# Interface mutations in a minibinder against a bacterial sulfatase-modifying factor enzyme-like protein

The target is a bacterial sulfatase-modifying factor enzyme-like domain-containing protein.

Target sequence: MELHRRPGAGAAPRAGSRKAFRSILAAVEFVGIPAGAFWIGWEDGHPAERPRHKVWLDAFAIARAPVTNAQYALFLDAADVPPPPWWEDPRFADPEQAVVGVNWFEASEYCEWLTSEQAGHFRLPSEAEWEKAARGGLEGARFPWGSERPSVSGFGRPPLAAETPANSWGLAALSGVCHEWCLDWESEDYYATSPERNPPGPPHGSRRVSRGGAWRHQDPWSPVAHRSSLPPALRYSDYGFRVVRLEG

Starting binder sequence: MKVLYEDMSKSAQDAVNNMKFFIDDYKRNGGGGISLDEAIKEALEDVLEEIEDLSDEEIDEIIRYFKN

Computed backbone of the complex, before any changes:
């Protein structure tokens, strides 16, 4: 009598894979941002960056760096979704690199998945949350770390977060790594009518806000107030995201 | 040498629709320290990962469109 085992019968999950999964997620470092007001925008900047104005934000926590390939791989495996278009491209494949080529919906789904896997509520930052965190408690600075342009010229390749200057709160990859998706719809004139407290962006739009710039170009350093945007369904090889955690 | 969007294939139009946001951002920021040719090349490399059926003639047409 011959016994034929079919795939799937008696297979048990590998005991170590859950531990590795938890270790990667538990290692994500968050920075607490205190409640309070800050000045958003840049009066000498692009019209969309004006007027410079004061907004109040409730306290939140934000990840020190964009979601990495190692972190995103956990989501791909758990959700059984296709990888980003550049997933196997050597230019973008380092486990510590920011995941790129994700659209706004996929970034949001990652945050929803993370909320189901860990205590807390995770989401994309609002535009105001991103800029407050990026300014790191400085007022009137051009860049997240201050007003001096770094002496290092472009990287010639997508940098790791650790290869970029951190701001005074220890957040990395705030300029020159990847555009980071925010919650807000983009509107060029939003700052003129922005609410004073926890501004959510306009209620409608065609493009979602992105921050931090991301240059494959000669000068990678995006000013802290610089605003960009992209239709939420599009995927660019220089678009990634980071998460915020709401404190209960 | 002017290329009209309406005369392009659907796949070429889809490529233009994708690339325009990168190129518009490039132009708005005063060129970003690179040439228009370099910006078109960067945007095209991305779109070719997602639109695989563009012919060489369609690719040349897209490039000419952004140089109009």
């Amino acid at each position: 009598m011959e016994l034929h085992r079919r795939p799937g019968a008696g297979a048990a999950p590998r005991a170590g894979s859950r531990k590795a999964f938890r270790s990667i997620l538990a290692a994500v470092e968050f920075v607490g941002i205190p409640a309070g007001a800050f000045w958003i925008g840049w009066e000498d900047g692009h019209p969309a960056e004006r007027p410079r104005h004061k907004v109040w934000l409730d306290a939140f926590a934000i990840a020190r760096a964009p979601v990495t390939n190692a972190q995103y791989a956990l989501f791909l495996d758990a959700a059984d979704v296709p990888p980003p278009p550049w997933w196997e491209d050597p230019r973008f494949a380092d486990p510590e690199q920011a995941v790129v080529g994700v659209n706004w919906f996929e970034a949001s789904e990652y945050c929803e998945w993370l909320t189901s896997e860990q205590a807390g509520h995770f989401r994309l930052p609002s535009e105001a949350e991103w800029e407050k965190a990026a300014r790191g408690g400085l007022e009137g600075a051009r860049f997240p770390w201050g007003s001096e342009r770094p002496s290092v010229s472009g990287f010639g390749r997508p940098p790791l977060a650790a290869e970029t200057p951190a701001n005074s709160w220890g957040l990395a990859a705030l300029s020159g790594v990847c555009h980071e998706w925010c919650l807000d719809w983009e509107s060029e004139d939003y700052y003129a009518t922005s609410p004073e407290r926890n501004p959510p962006g306009p209620p409608h739009g065609s493009r979602r806000v992105s921050r931090g710039g991301a240059w494959r170009h000669q000068d990678p350093w995006s000013p802290v107030a610089h605003r960009s945007s992209l239709p939420p369904a599009l995927r660019y090889s220089d678009y990634g995201f980071r998460v915020v955690r709401l404190e209960g | 040498m002017k290329v009209l969007y309406e005369d392009m294939s659907k796949s070429a139009q889809d490529a233009v629709n994708n690339m325009k946001f990168f190129i518009d951002d490039y132009k708005r920021n005063g060129g970003g320290g690179i040439s228009l040719d370099e910006a078109i090349k960067e945007a095209l490399e991305d779109v070719l990962e997602e639109i695989e059926d563009l012919s060489d003639e369609e690719i040349d047409e897209i490039i000419r469109y952004f140089k109009n």

All structures and binding changes here are computational predictions, not measurements.

## The two helices and their connecting loop

The first design puts tyrosine in place of binder Met19 and leucine in place of Ile34, Asp46 and Glu49, and it ranks far worse than the starting binder. Asp46, on the second helix, originally forms a salt bridge with target Arg216 and hydrogen bonds to target Ser237. Leucine can do neither, which may contribute, but the variant has no reliable pose. The starting binder remains the working design.

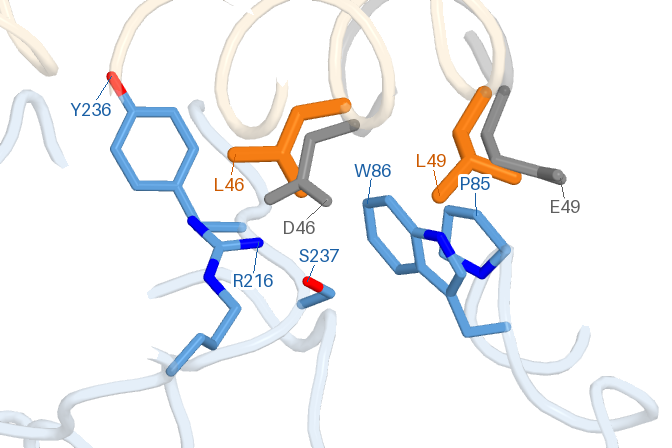
Leucine in place of binder Asp46 and Glu49, overlaid on the earlier pose, with old side chains gray, new ones orange, and target residues including Trp86, Arg216 and Ser237 blue. Throughout, dashed lines are the polar contacts of just the one model drawn; the text follows the consensus of the predictions, so the two can differ.

With glutamine in place of binder Arg28, aspartate in place of Glu42 and proline in place of Asp46, predicted affinity falls sharply. Both original acids pair with target Arg216. One is shortened, and the other gives way to an uncharged residue that can distort a helix. No dependable complex emerges to show which matters.

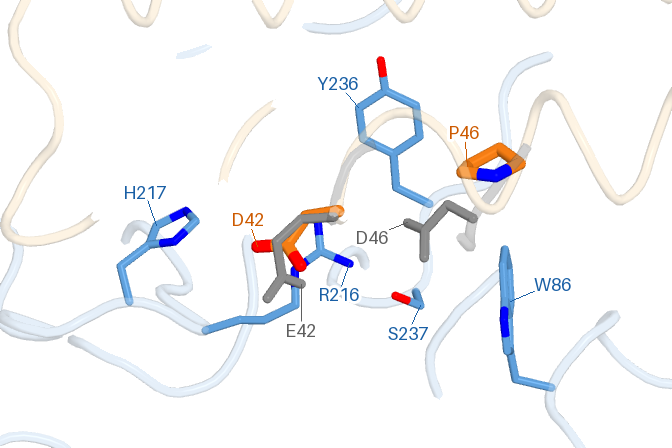
Proline in place of binder Asp46 and aspartate in place of Glu42, overlaid on the earlier pose near target Arg216 and Ser237.

## Around binder Phe21 and Asp25

Histidine in place of binder Phe21 gives a large predicted loss on its own. From the first helix, phenylalanine rests against target Arg207, Leu230, Pro231 and Leu234. This mostly nonpolar patch probably suits the smaller, more polar histidine poorly, although the new pose is uncertain.

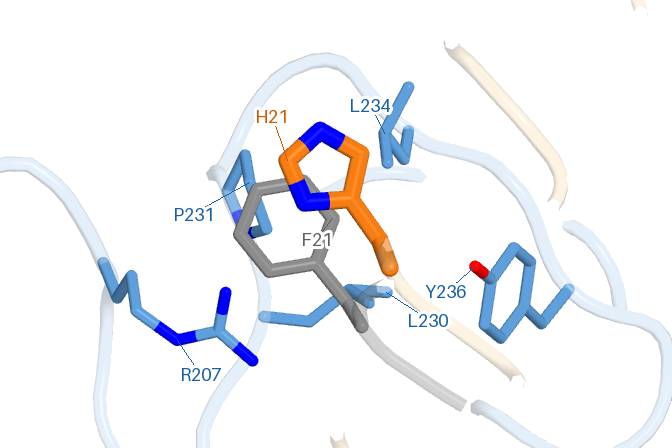
Histidine in place of binder Phe21, beside target Leu230, Pro231 and Leu234.

Tryptophan in place of binder Phe21, Glu42 and Glu49, with histidine in place of Ile34, leaves predicted affinity about the same. In a shifted pose, Trp21 covers the same patch as phenylalanine, suggesting room for a larger ring. Trp42 trades the salt bridge for packing on target Trp215 and Arg216 and a backbone hydrogen bond. Trp49 lies against target Pro85, Trp86 and Asp89, and binder loop position 34 moves from target His217 to Gln218. None of these mutations is kept.

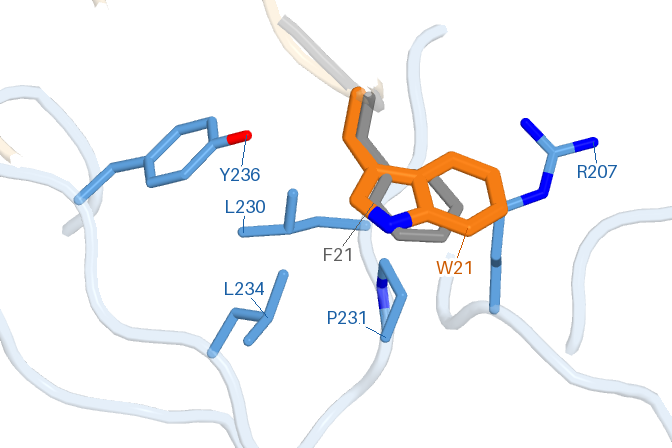
Tryptophan in place of binder Phe21, with target Arg207, Leu230, Pro231 and Leu234.

A design with tyrosine in place of binder Phe21, leucine in place of Asp25, serine in place of Asn29 and aspartate in place of Glu49 ranks far worse. It cannot be placed reliably on the target. Plausible costs include bringing a hydroxyl to the nonpolar patch and removing Asp25's hydrogen bond to target Ser228.

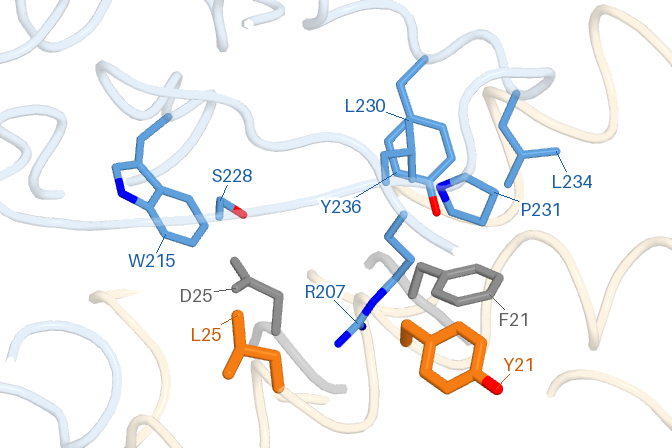
Tyrosine in place of binder Phe21 and leucine in place of Asp25, overlaid on the earlier pose near target Ser228 and Leu230.

Histidine in place of binder Asp25, as a single mutation, sharply decreases predicted affinity. Aspartate accepts a hydrogen bond from target Ser228, which the bulkier ring may fail to reproduce in this setting. No trustworthy pose is available to check this.

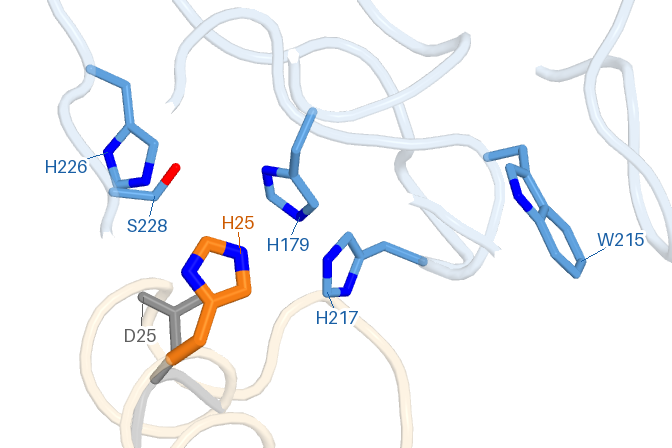
Histidine in place of binder Asp25, near target His179, His217 and Ser228.

## Around target Arg216 and Tyr236

Glutamate in place of binder Asp46 ranks about level with the working design and is not adopted. The longer acid preserves the salt bridge to target Arg216, the hydrogen bonds to target Ser237 and the packing on target Trp86. The site appears to accept a carboxylate at either length.

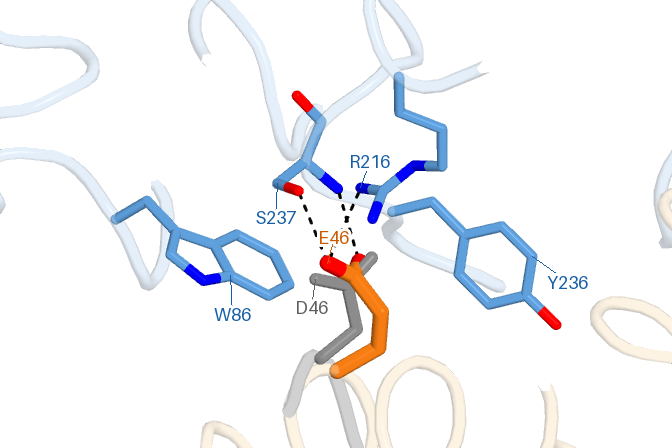
Glutamate in place of binder Asp46, among target Trp86, Arg216 and Ser237.

Isoleucine in place of binder Phe21, tyrosine in place of Ile34 and glutamine in place of Glu42 bring a large predicted loss. They remove the ring on the nonpolar patch, alter the loop residue touching target His217 and neutralize a partner of target Arg216. The binding mode is unresolved, and the effects cannot be separated.

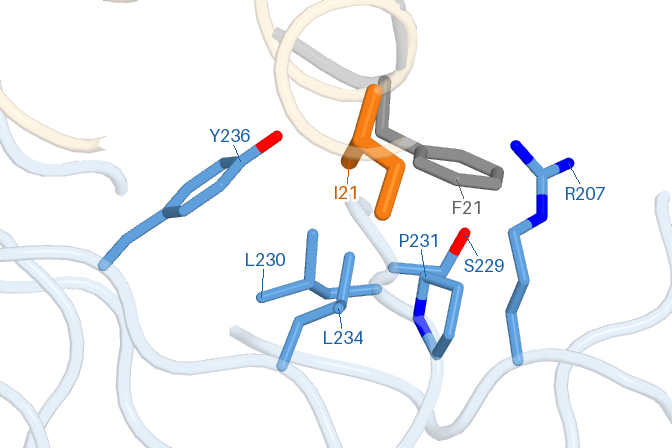
Isoleucine in place of binder Phe21, overlaid on the earlier pose by target Leu230, Pro231 and Leu234.

With isoleucine in place of binder Phe22, asparagine in place of Gly33 and lysine in place of Ile34, predicted affinity falls steeply. Phe22, on the first helix, lies against target Arg216 and Tyr236, whose flat groups suit an aromatic neighbor. Branched isoleucine may fit them poorly, though the loop mutations could also matter and no convincing pose is found.

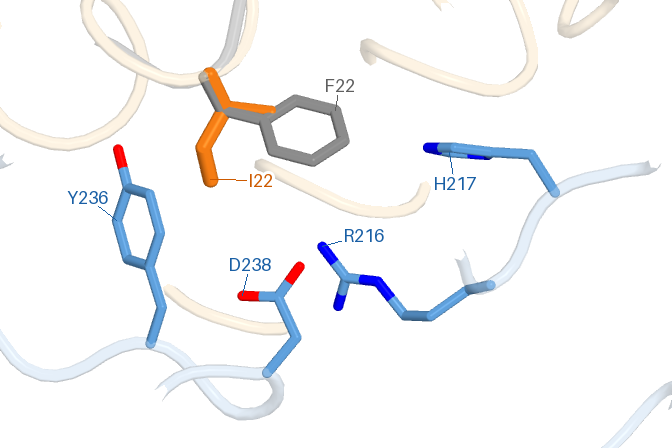
Isoleucine in place of binder Phe22, overlaid on the earlier pose by target Arg216 and Tyr236.

The next design has lysine in place of binder Asn18, tryptophan in place of Phe21, valine in place of Phe22 and glutamine in place of Asp46, and ranks far worse. Its pose is unreliable. Since Trp21 is tolerated in an earlier combination, suspicion falls on the others: Asn18 and Phe22 both contact target Tyr236, and Gln46 lacks the charge to pair with target Arg216.

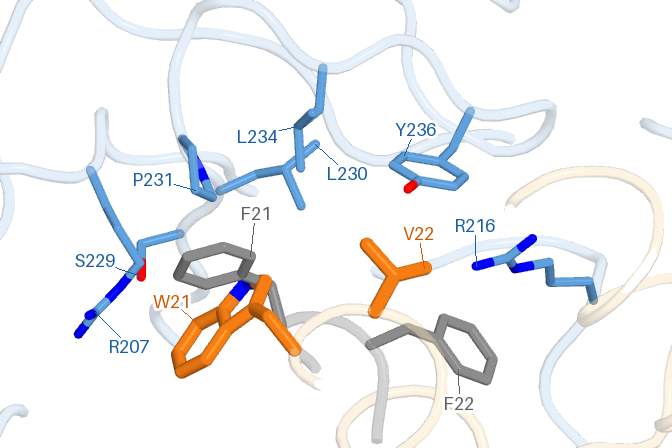
Tryptophan in place of binder Phe21 and valine in place of Phe22, near target Arg216, Leu234 and Tyr236.

## Binder positions 24 to 28 and the second helix

Glutamate in place of binder Asp24 gives a large predicted gain. The aspartate, on the first helix, has no lasting contact with the target, whereas glutamate forms a salt bridge with target Arg207. The charge is unchanged, so the extra methylene group probably supplies the necessary reach. This becomes the working design.

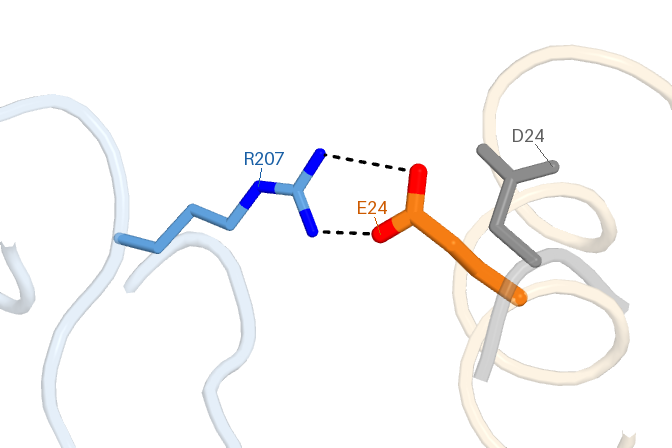
Glutamate in place of binder Asp24, beside target Arg207.

With methionine in place of binder Phe22, histidine in place of Ile34, aspartate in place of Glu42 and phenylalanine in place of Asp46, predicted affinity decreases greatly. The binder shifts, and target Arg216 loses its salt bridges to positions 42 and 46. Phe46 packs against target Arg216 and Tyr236 but loses the hydrogen bonds to target Ser237, while Met22 retains only target Tyr236. The new packing seems a poor substitute for the polar network.

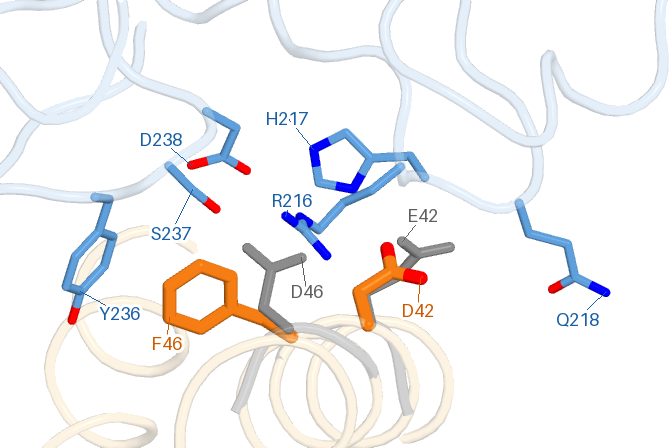
Phenylalanine in place of binder Asp46 and aspartate in place of Glu42, near target Arg216 and His217, with the old binder overlaid on the new pose.

Tyrosine in place of binder Arg28 ranks far worse than the working design. The ring keeps arginine's contact with target His46 and adds one with target His226, so the contacts do not explain the loss.

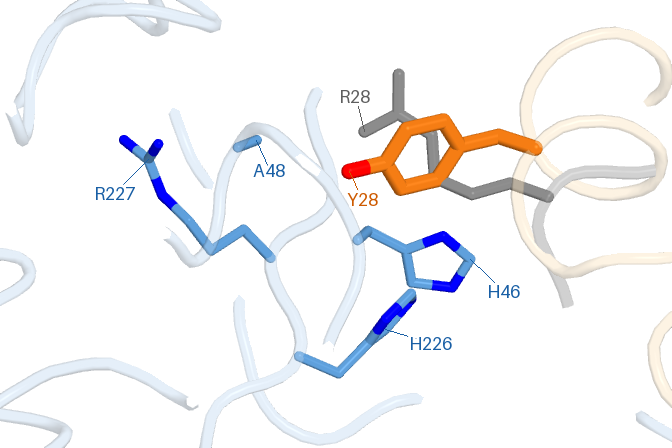
Tyrosine in place of binder Arg28, near target His46 and His226.

With histidine in place of binder Asp25, glutamate in place of Asp46, proline in place of Glu49 and glutamine in place of Glu50, predicted affinity rises. The pose shifts, and His25 nestles against target His179, Leu230 and Tyr239, hydrogen bonding to target Ser228 and Tyr239. Glu46 keeps the links to target Arg216 and Ser237. Pro49 stays on target Trp86 and removes a negative charge near target Asp89, while Gln50 exchanges a salt bridge with target Arg235 for a hydrogen bond to its backbone.

All four mutations enter the working design, with none individually credited. His25 alone causes a large predicted loss in the starting binder, so its effect appears to depend on the surrounding sequence.

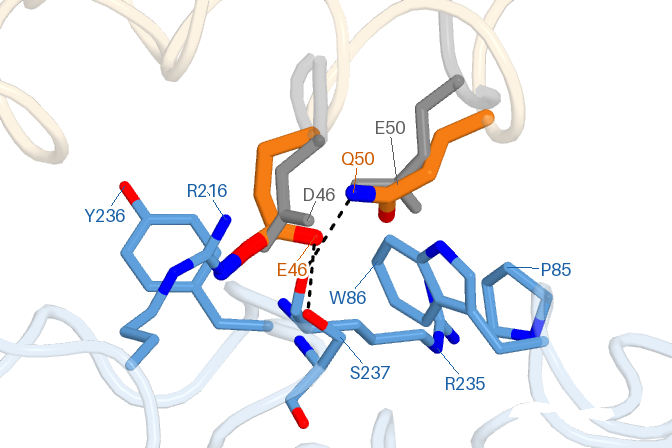
Glutamate in place of binder Asp46 and glutamine in place of Glu50, with target Trp86, Arg216, Arg235 and Ser237.

Tryptophan in place of binder Glu24, methionine in place of Tyr26 and tyrosine in place of Arg28 increase predicted affinity. Trp24 replaces the salt bridge to target Arg207 with packing, possibly a cation–π interaction. Met26 rests on target Arg216, whose backbone the tyrosine had hydrogen bonded. Tyr28 gives up a salt bridge to target Glu188 and only grazes target His226. Nearby, binder His25 switches its hydrogen bonding to target Asp238 and gains packing on target His217 and Tyr236. All three mutations are carried forward, although Tyr28, unfavorable alone earlier, may not itself help.

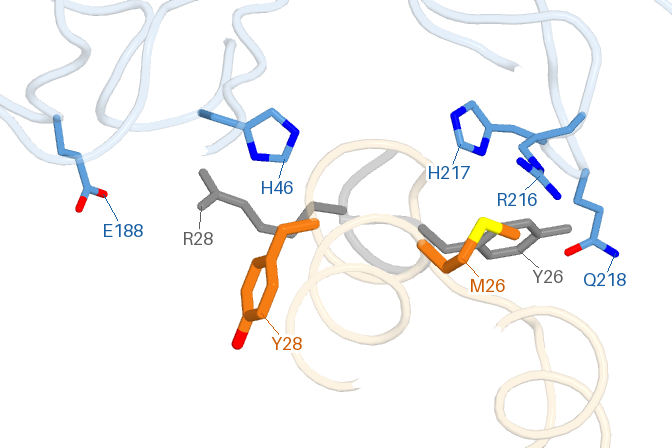
Methionine in place of binder Tyr26 and tyrosine in place of Arg28, near target Glu188, Arg216 and His217.

## The target's Arg235 to Tyr239 loop

A design with tyrosine in place of binder Phe22 and Trp24, phenylalanine in place of Met26 and alanine in place of Glu46 shows a large predicted loss. Alanine cannot maintain glutamate's bonds to target Arg216 and Ser237, a likely cost. With no dependable pose, the effects of the three new rings remain unknown.

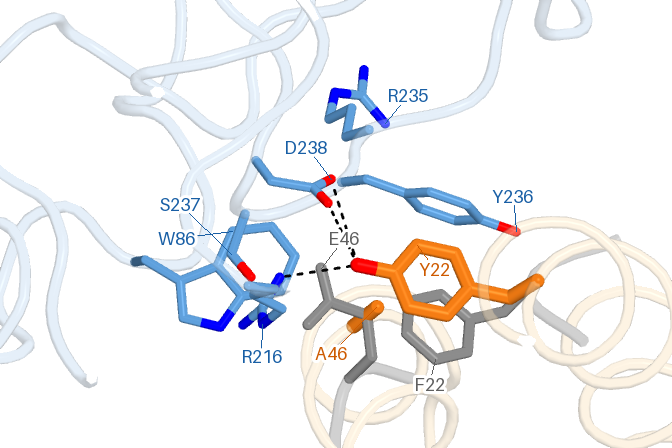
Alanine in place of binder Glu46 and tyrosine in place of Phe22, near target Arg216, Tyr236 and Ser237.

With valine in place of binder Phe22, aspartate in place of Asn29, glutamate in place of Gly32 and lysine in place of Glu46, the design ranks far worse. Its placement is uncertain, but Lys46 would bring a positive charge toward target Arg216 just as Val22 withdraws the ring from it. Asp29 could also disturb asparagine's hydrogen bonds to target Tyr239 and the target Ser229 backbone.

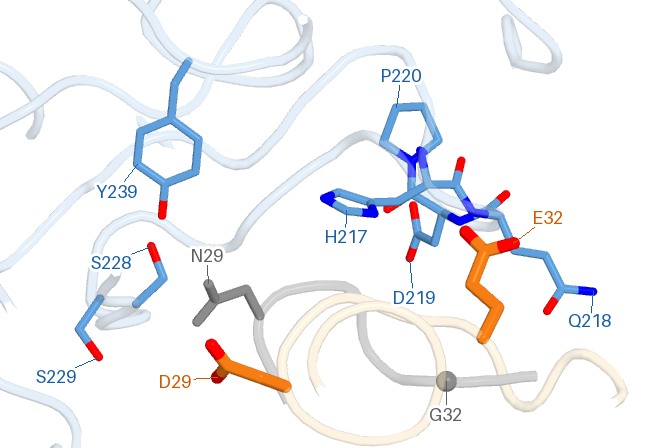
Aspartate in place of binder Asn29 and glutamate in place of Gly32, overlaid on the earlier pose near target Gln218, Ser229 and Tyr239.

Leucine in place of binder Asn18, valine in place of Phe21 and aspartate in place of Gln50 make predicted affinity fall sharply. Leucine cannot form asparagine's side-chain hydrogen bond to target Tyr236, valine offers less surface to target Pro231 and Leu234, and aspartate may fall short of the target Arg235 backbone. No reliable pose distinguishes these possibilities.

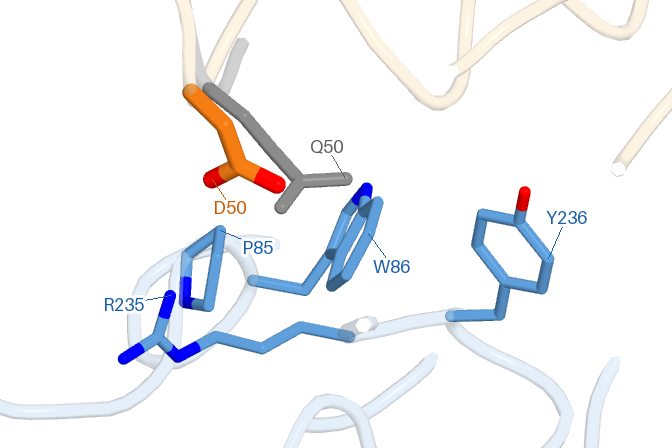
Aspartate in place of binder Gln50, overlaid on the earlier pose by target Pro85, Trp86 and Arg235.

## The whole interface

The best design overall carries Trp24, His25, Met26, Tyr28, Glu46, Pro49 and Gln50. It ranks far better than the starting binder, and its interface is predicted with confidence.

Final binder sequence: MKVLYEDMSKSAQDAVNNMKFFIWHMKYNGGGGISLDEAIKEALEEVLPQIEDLSDEEIDEIIRYFKN

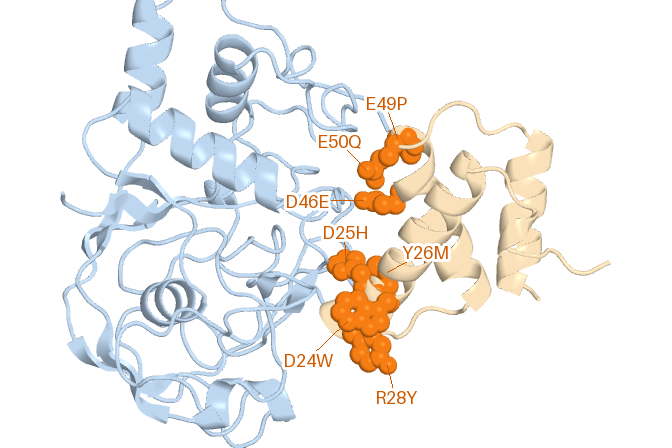
The final complex, with the target pale blue, the binder pale orange and side chains that differ from the start as orange spheres.

The predictions favor large nonpolar rings on the binder's first helix: phenylalanine, or perhaps tryptophan, at position 21 against target Pro231 and Leu234, and phenylalanine at 22 against target Arg216 and Tyr236. On the second helix, they favor aspartate or glutamate at 46 to engage target Arg216 and Ser237. Binder position 24 should reach target Arg207, with glutamate giving the clearest single predicted gain and tryptophan serving in combination.

Around this core, the favored design uses binder Asn18, His25, Asn29 and Gln50 for hydrogen bonds to the target's Arg235 to Tyr239 loop, and Met26 for packing on target Arg216. The predictions disfavor histidine at binder position 21, and combinations that remove the ring at 21 or 22 or the acid at 46. They also disfavor binder His25 or Tyr28 introduced alone, since each ranks well only alongside other mutations.